# A minibinder against a metallo-beta-lactamase domain protein

The binder covers two strand edges on its target, along with nearby helices and loops. The target is a metallo-beta-lactamase domain-containing protein from a Gammaproteobacteria bacterium, and the binder is a 70-residue minibinder. All structures and outcomes here reflect a computer model's view of the interface, not laboratory measurements.

Target sequence: MFSGDTTTNDGLWNTLNNKPPFDMLIVEAAFSDADRELSIASRHYCPELLAADLLKLAHRPKIYLTHPKPGDEDTIFTECRAHLSGYDLHRLCAGDSFTL

Starting binder: GRPKAVVIEFDDRKGEINIYRIDANGNIEKEVLPYPPADYSYDYDTRESISFEKNADGTVTITASEVKLQ

In silico complex, binder last:
Amino acid sequence: MFSGDTTTNDGLWNTLNNKPPFDMLIVEAAFSDADRELSIASRHYCPELLAADLLKLAHRPKIYLTHPKPGDEDTIFTECRAHLSGYDLHRLCAGDSFTL
Amino acid sequence: GRPKAVVIEFDDRKGEINIYRIDANGNIEKEVLPYPPADYSYDYDTRESISFEKNADGTVTITASEVKLQ
């Protein structure tokens, strides 16, 4: 099988898919969808792009979103909930911590 | 066993994707993938970081923070 797709993050999702399931995924959602061009230029996710890429993940861990652009935190999380409605989605704000 | 976690960090300054795997025993392993080349330095004067602390009782604390650079 070969892929005709060019994506910046295929290696990431492939390596996660090739390992056993895990319980928690912590990943950034750094920009709002309004900042999509900045998201692309800086290579950091906005909610629409994160959701598109999460379709590539074969596993279904709990998803923890982190490191939103300051001032846009509520917007980013709201947009993530809209795009990722089928996921077990959690917000992890700057300054928050948790213990495994 | 404890929950297994994966933390993904996009380091556009180093051109790396860092994958941190925390296993059920609290061991932390790092995998580094190449980041496709892009010479756009588009910096909002922020840098995201995730810190890890292995505690005396064997647990791992994960802290999300924002670090402003330069």

Each mutant is made from, and compared with, the template, meaning the best design so far. Substitutions are always in the binder.

## The paired strands and their surroundings

What is the outcome of V6F/I17L/T61F/T63L? In the template, V6 rests on target F22 and L25, I17 on target L12 and T63 on target S97, while T61 hydrogen-bonds to target T99. Predicted binding is about unchanged, so the template stays. Binder F6 reaches target L16 and K19, but contact with target L25 and the bond to T99 disappear, so gains may offset losses.

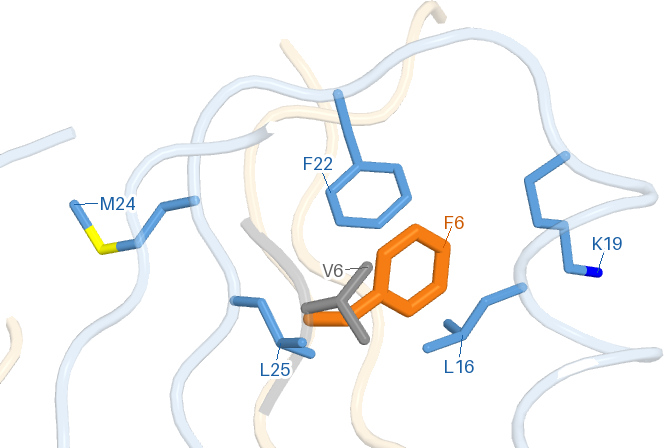
V6F, with the old side chain gray, the new one orange, and target L16, K19, F22, M24 and L25 blue. Here and below, any dashes link polar atoms that lie close in one sampled model; the text goes by what most predictions agree on, which may be fewer bonds.

How does A64N, at an alanine touching target L92, affect the favourability of binding? It goes up in the prediction, and this mutant becomes the template. The asparagine keeps the backbone pairing with target G95 and D96 and adds hydrogen bonds to the backbone of target L92 and C93. Its amide probably anchors this end of the strand as a methyl group cannot.

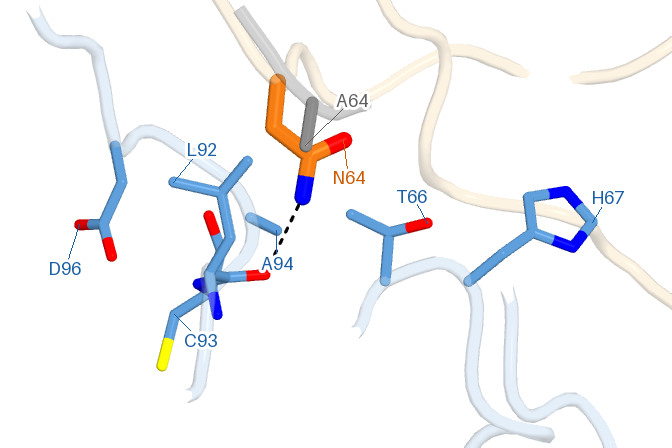
A64N beside target T66, L92, C93 and D96.

Is P3L/G15R likely to hurt the interaction? Binder P3 touches target D23, and G15 has no lasting contact. No, it should help, and both substitutions enter the template. Binder L3 meets target F22 and forms backbone hydrogen bonds with target P21 and D23, plausibly because leucine has the backbone NH that proline lacks. Binder R15 lies near the like-charged target R43. Neither contribution is isolated.

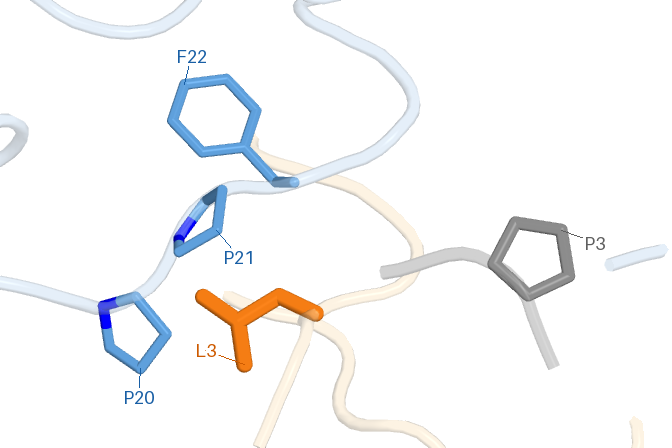
P3L beside target P20, P21 and F22.

What is the net effect of R21I/D39E, where R21 lies against the like-charged target K19 and D39 pairs with the backbone of target A41? Essentially none is predicted, and the template stands. Both positions keep their partners, and binder E31 gains a salt bridge to target K19. The contacts do not explain why these better-matched charges bring no gain.

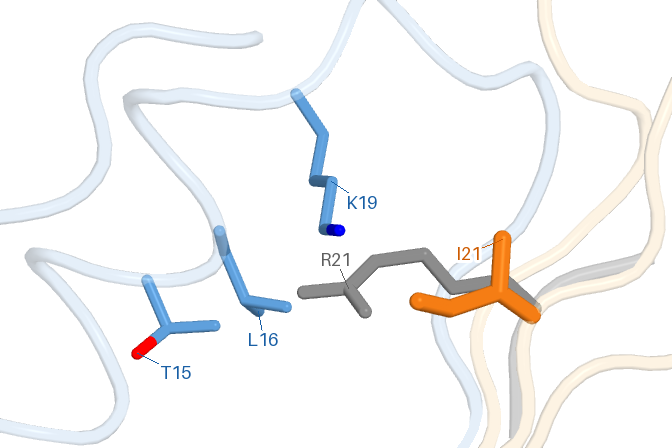
R21I beside target T15, L16 and K19.

How does binding fare with V7A, which trims a side chain resting on target I26? It is computed to be much the same, so V7 stays. Alanine still touches that residue, and binder I50 now does too, perhaps making up for the lost bulk.

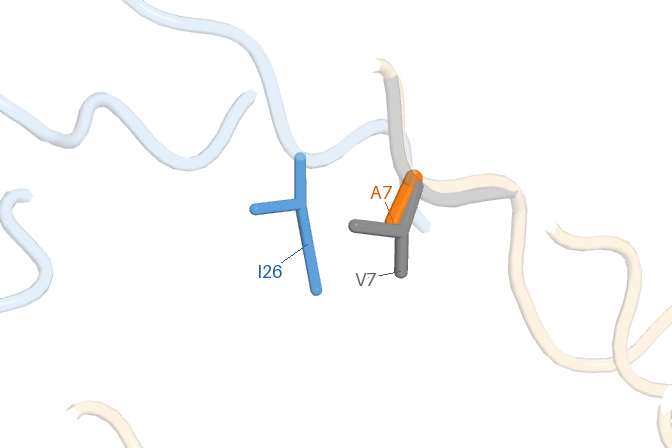
V7A beside target I26.

## The binder's long loop and the strands

Does I22V/D39G/Y44W/E48Q change how favourable binding is? Binder I22 grazes target L100, D39 sits on target A41, and Y44 and E48 both hydrogen-bond to target H67. Predicted favourability rises, and all four substitutions are carried forward. Binder W44 spreads over target A30, F31 and H67 through P70, Q48 meets target P68, G39 keeps the backbone pairing, and V22 makes no regular contact. The broad indole ring is a plausible cause, though it is not tested alone.

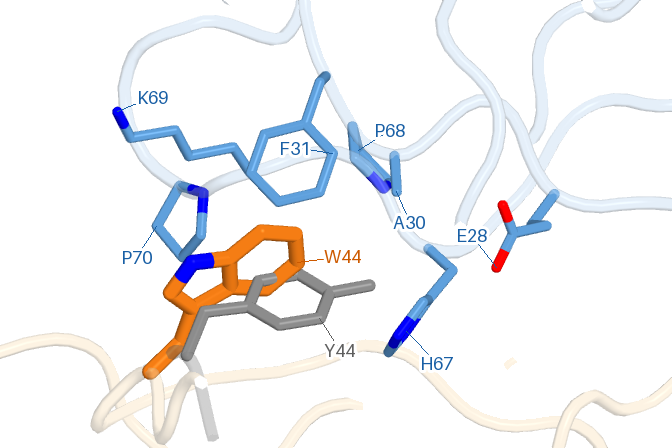
Y44W among target A30, F31, H67, P68, K69 and P70.

Would D12S/I62V harm the interaction? Binder D12 hydrogen-bonds to target H44, and I62 leans on target L100. Yes, it is predicted to, and the template is kept. Binder S12 hardly reaches the histidine, while V62 retains its strand pairing and touches target F98 and L100. The lost hydrogen bond may be responsible, but the two substitutions cannot be separated.

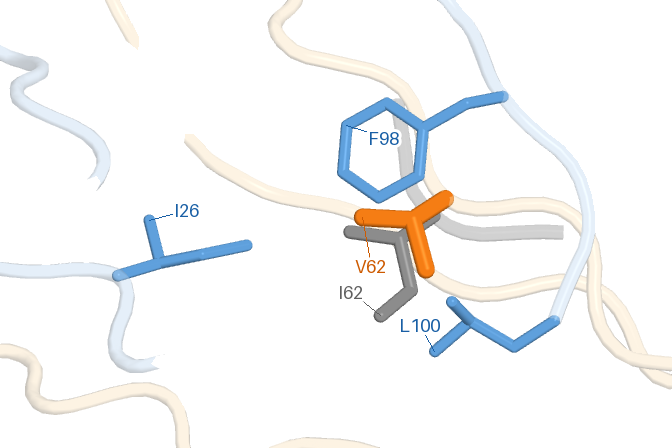
I62V beside target I26, F98 and L100.

What does I8V do on balance, given that I8 nestles among target L12, L16, L25 and V27? The model shows no net effect, and I8 remains. Of those partners, valine keeps only L12, along with its backbone pairing to target I26. A smaller nonpolar side chain apparently suffices.

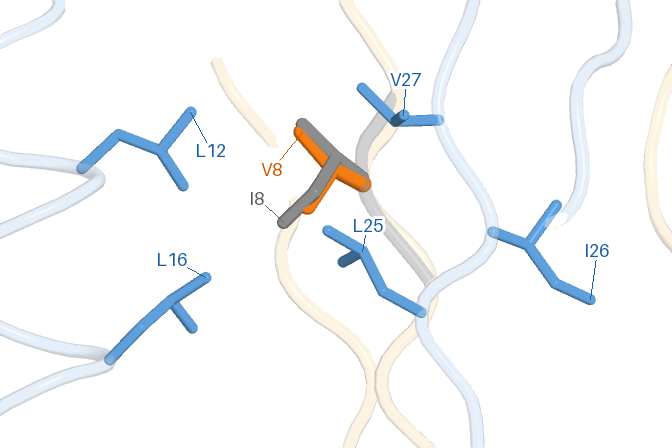
I8V among target L12, L16, L25, I26 and V27.

What comes of Y35Q, at a tyrosine that hydrogen-bonds to target H44 and the backbone of target R43? Modelled binding is about unchanged, and the template stays. Glutamine only brushes target T8, N9 and R43, while binder F10 picks up target H44. The tyrosine's bonds seem dispensable or easily compensated.

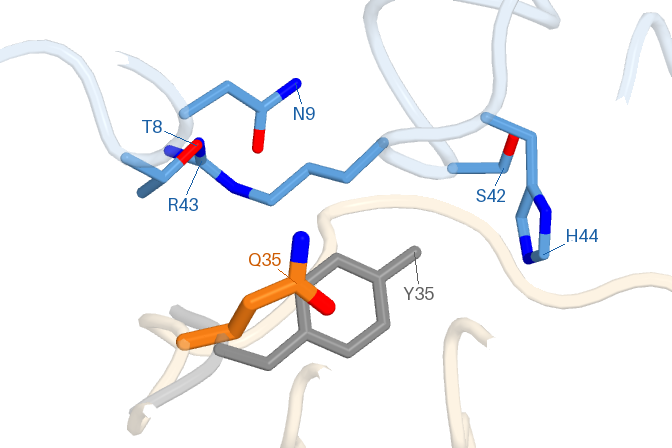
Y35Q near target T8, N9, R43 and H44.

How does favourability respond to R21F/Y35Q/G39D/Q48L? In that order, the old residues contact target T15 and K19, R43 and H44, A41, and P68. It falls in the prediction, and the mutant is set aside. Binder F21 rests on target L16 and K19, L48 shifts to target T66 and H67, and the hydrogen bonds from binder R21 and E31 to target T15 vanish. Since Y35Q alone is neutral, the cost probably comes from the other substitutions or the combination.

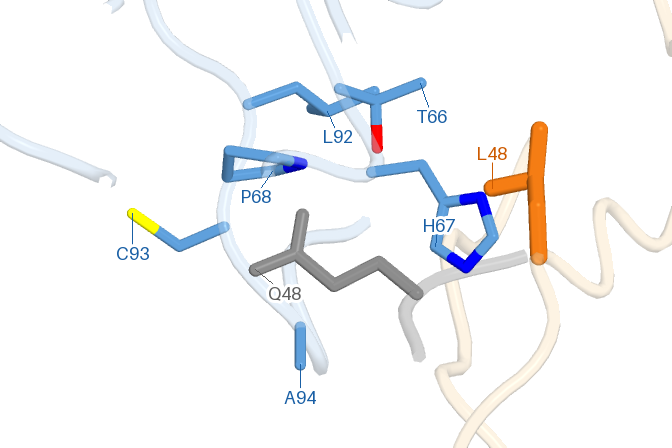
Q48L near target T66, H67, P68 and A94.

## The target's C-terminus and the binder's N-terminal stretch

Is V60F likely to hurt, at a position whose backbone pairs with target L100? Yes, binding is expected to suffer, so V60 stays. Phenylalanine keeps that pairing and adds no target contact, so its own contacts do not explain the loss. The ring may disturb the binder's internal packing, which could account for hydrogen bonds to target T15 disappearing elsewhere.

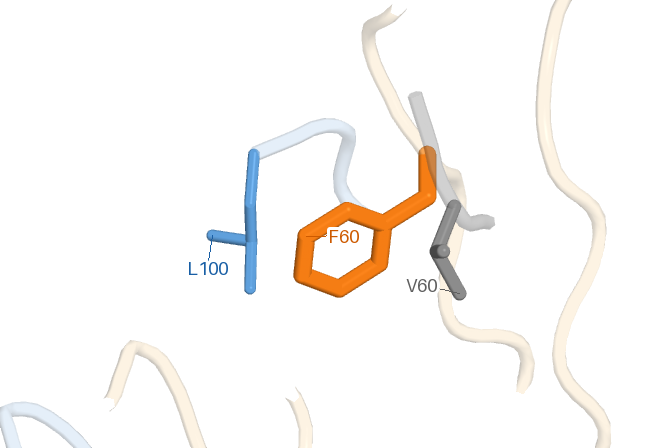
V60F beside target L100.

What is the net result of G26N/Y35Q, where G26 has no consistent target partner and Y35 bonds to target R43 and H44? No real change is predicted, and neither substitution is kept. Binder N26 hydrogen-bonds to the backbone of target L100, while Q35 gives up the tyrosine's bonds and bonds to target T15 are lost elsewhere. These changes may cancel.

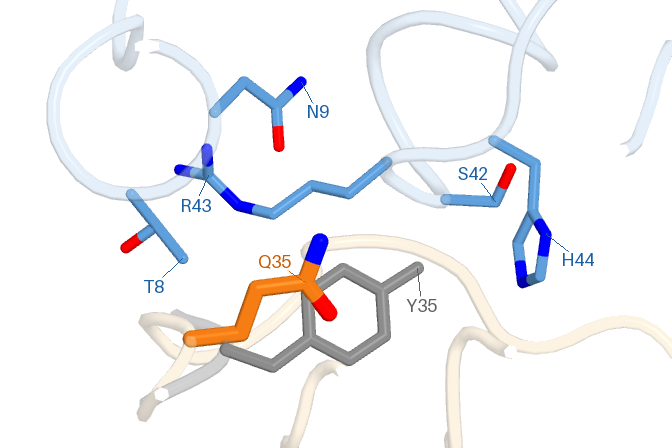
Y35Q near target T8, N9, S42, R43 and H44.

How does I8M turn out, in the hydrophobic patch of target L12, L16, L25 and V27 that isoleucine occupies? Computed binding is about the same, and the template holds. Methionine keeps those partners and also reaches target W13. Its flexible nonpolar chain seems to fit without offering an advantage.

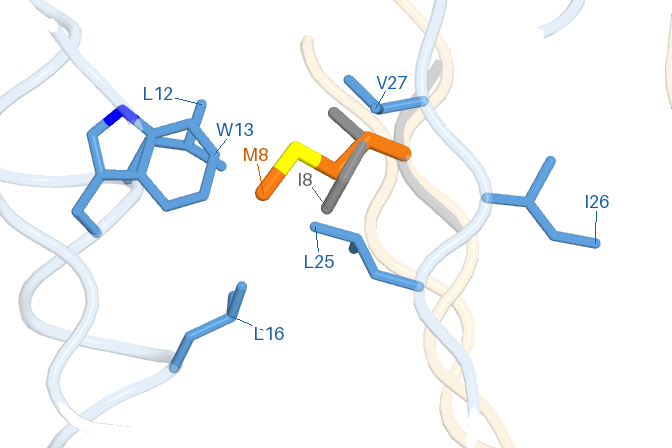
I8M among target L12, W13, L16, L25 and V27.

How is favourability affected when I8E replaces the isoleucine in that same patch? It drops sharply in the prediction, and I8 is retained. Glutamate preserves the backbone pairing with target I26 but loses the side-chain packing. A carboxylate is costly to remove from water, and these nonpolar neighbours probably offer nothing in return.

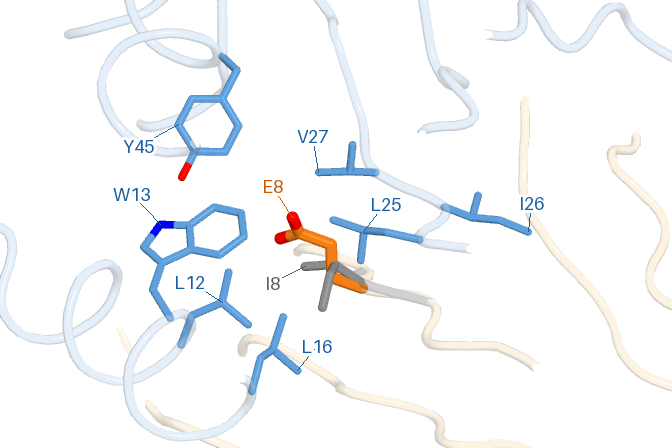
I8E among target L12, L16, L25, V27 and Y45.

Would R2K hurt, given that R2 lies on target P21 and F22 and forms a salt bridge with target D23? No, the predicted interaction stays about the same, as does the template. Lysine keeps the salt bridge and the contact with target F22, suggesting that either positive side chain serves.

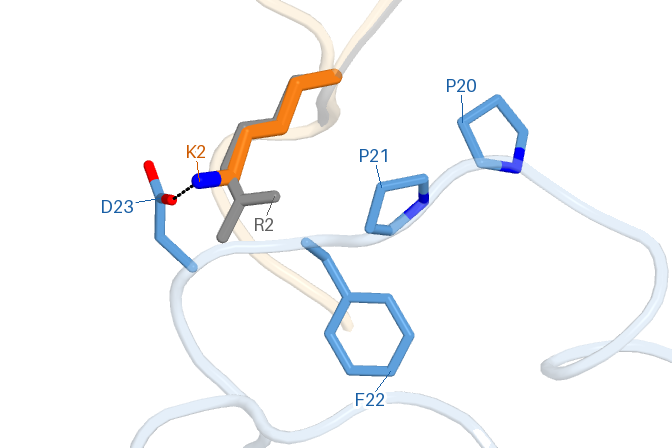
R2K beside target P20, P21, F22 and D23.

What is the overall effect of V60I, at the valine paired with target L100? The model finds essentially none, and V60 remains. The backbone pairing persists, and a slightly larger branched side chain is presumably easier to accommodate than an aromatic ring.

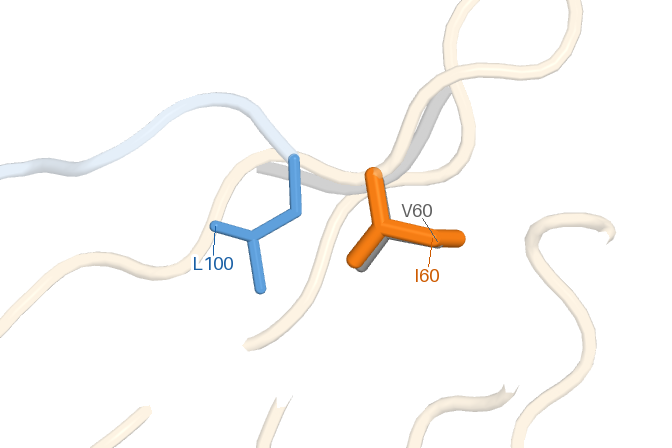
V60I beside target L100.

What is the outcome of I8Y/V60F, which alters both the isoleucine in the target's hydrophobic patch and the valine opposite target L100? Predicted binding is greatly impaired, and the template stands. Binder Y8 loses target L16 and L25 and hydrogen-bonds to target N9 and Y45, while F60 keeps its pairing. The loss exceeds that of V60F alone, suggesting that the bulky, polar-tipped tyrosine adds a cost despite its new bonds.

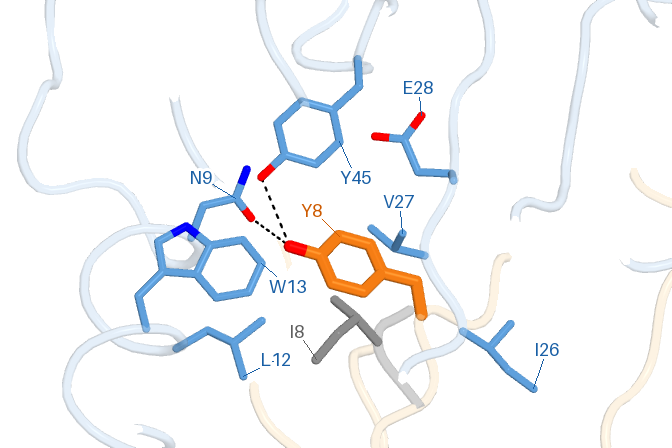
I8Y among target N9, L12, V27, E28 and Y45.

## The whole interface

The best design carries P3L/G15R/I22V/D39G/Y44W/E48Q/N64 side chains from three rounds: A64N, then P3L/G15R, then I22V/D39G/Y44W/E48Q. It is predicted to bind far better than the starting binder, with a confidently modelled interface.

Final binder: GRLKAVVIEFDDRKREINIYRVDANGNIEKEVLPYPPAGYSYDWDTRQSISFEKNADGTVTITNSEVKLQ

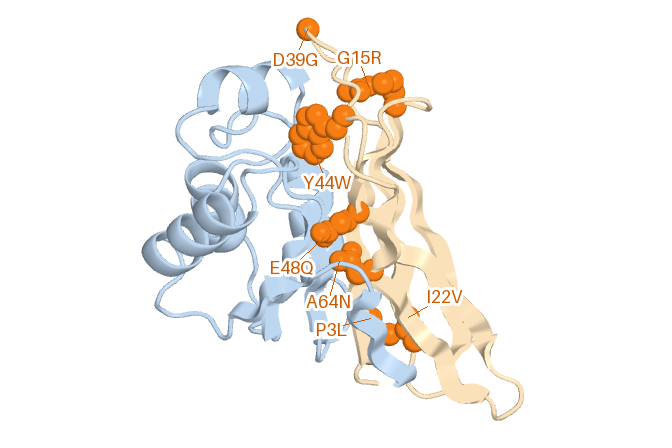
The final complex, with the target pale blue, the binder pale orange and the side chains that differ from the start as orange spheres.

What does this target want from a binder? The predictions favour backbone pairing along both strand edges: binder positions 3 to 8 against target P21 to I26, and positions 60 to 64 against target G95 to L100. Asparagine at binder position 64, bonding to the target's backbone, is the one gain shown in isolation. Binder L3 on target F22, and W44 across target F31 and H67 to P70, belong to favoured combinations.

Within the binder, the predictions favour a nonpolar, nonaromatic side chain at position 8 and valine or isoleucine at 60. They accept arginine or lysine at 2, alanine at 7 and glutamine at 35. They disfavour glutamate at 8, probably tyrosine there too, phenylalanine at 60, and the combinations D12S/I62V and R21F/Y35Q/G39D/Q48L.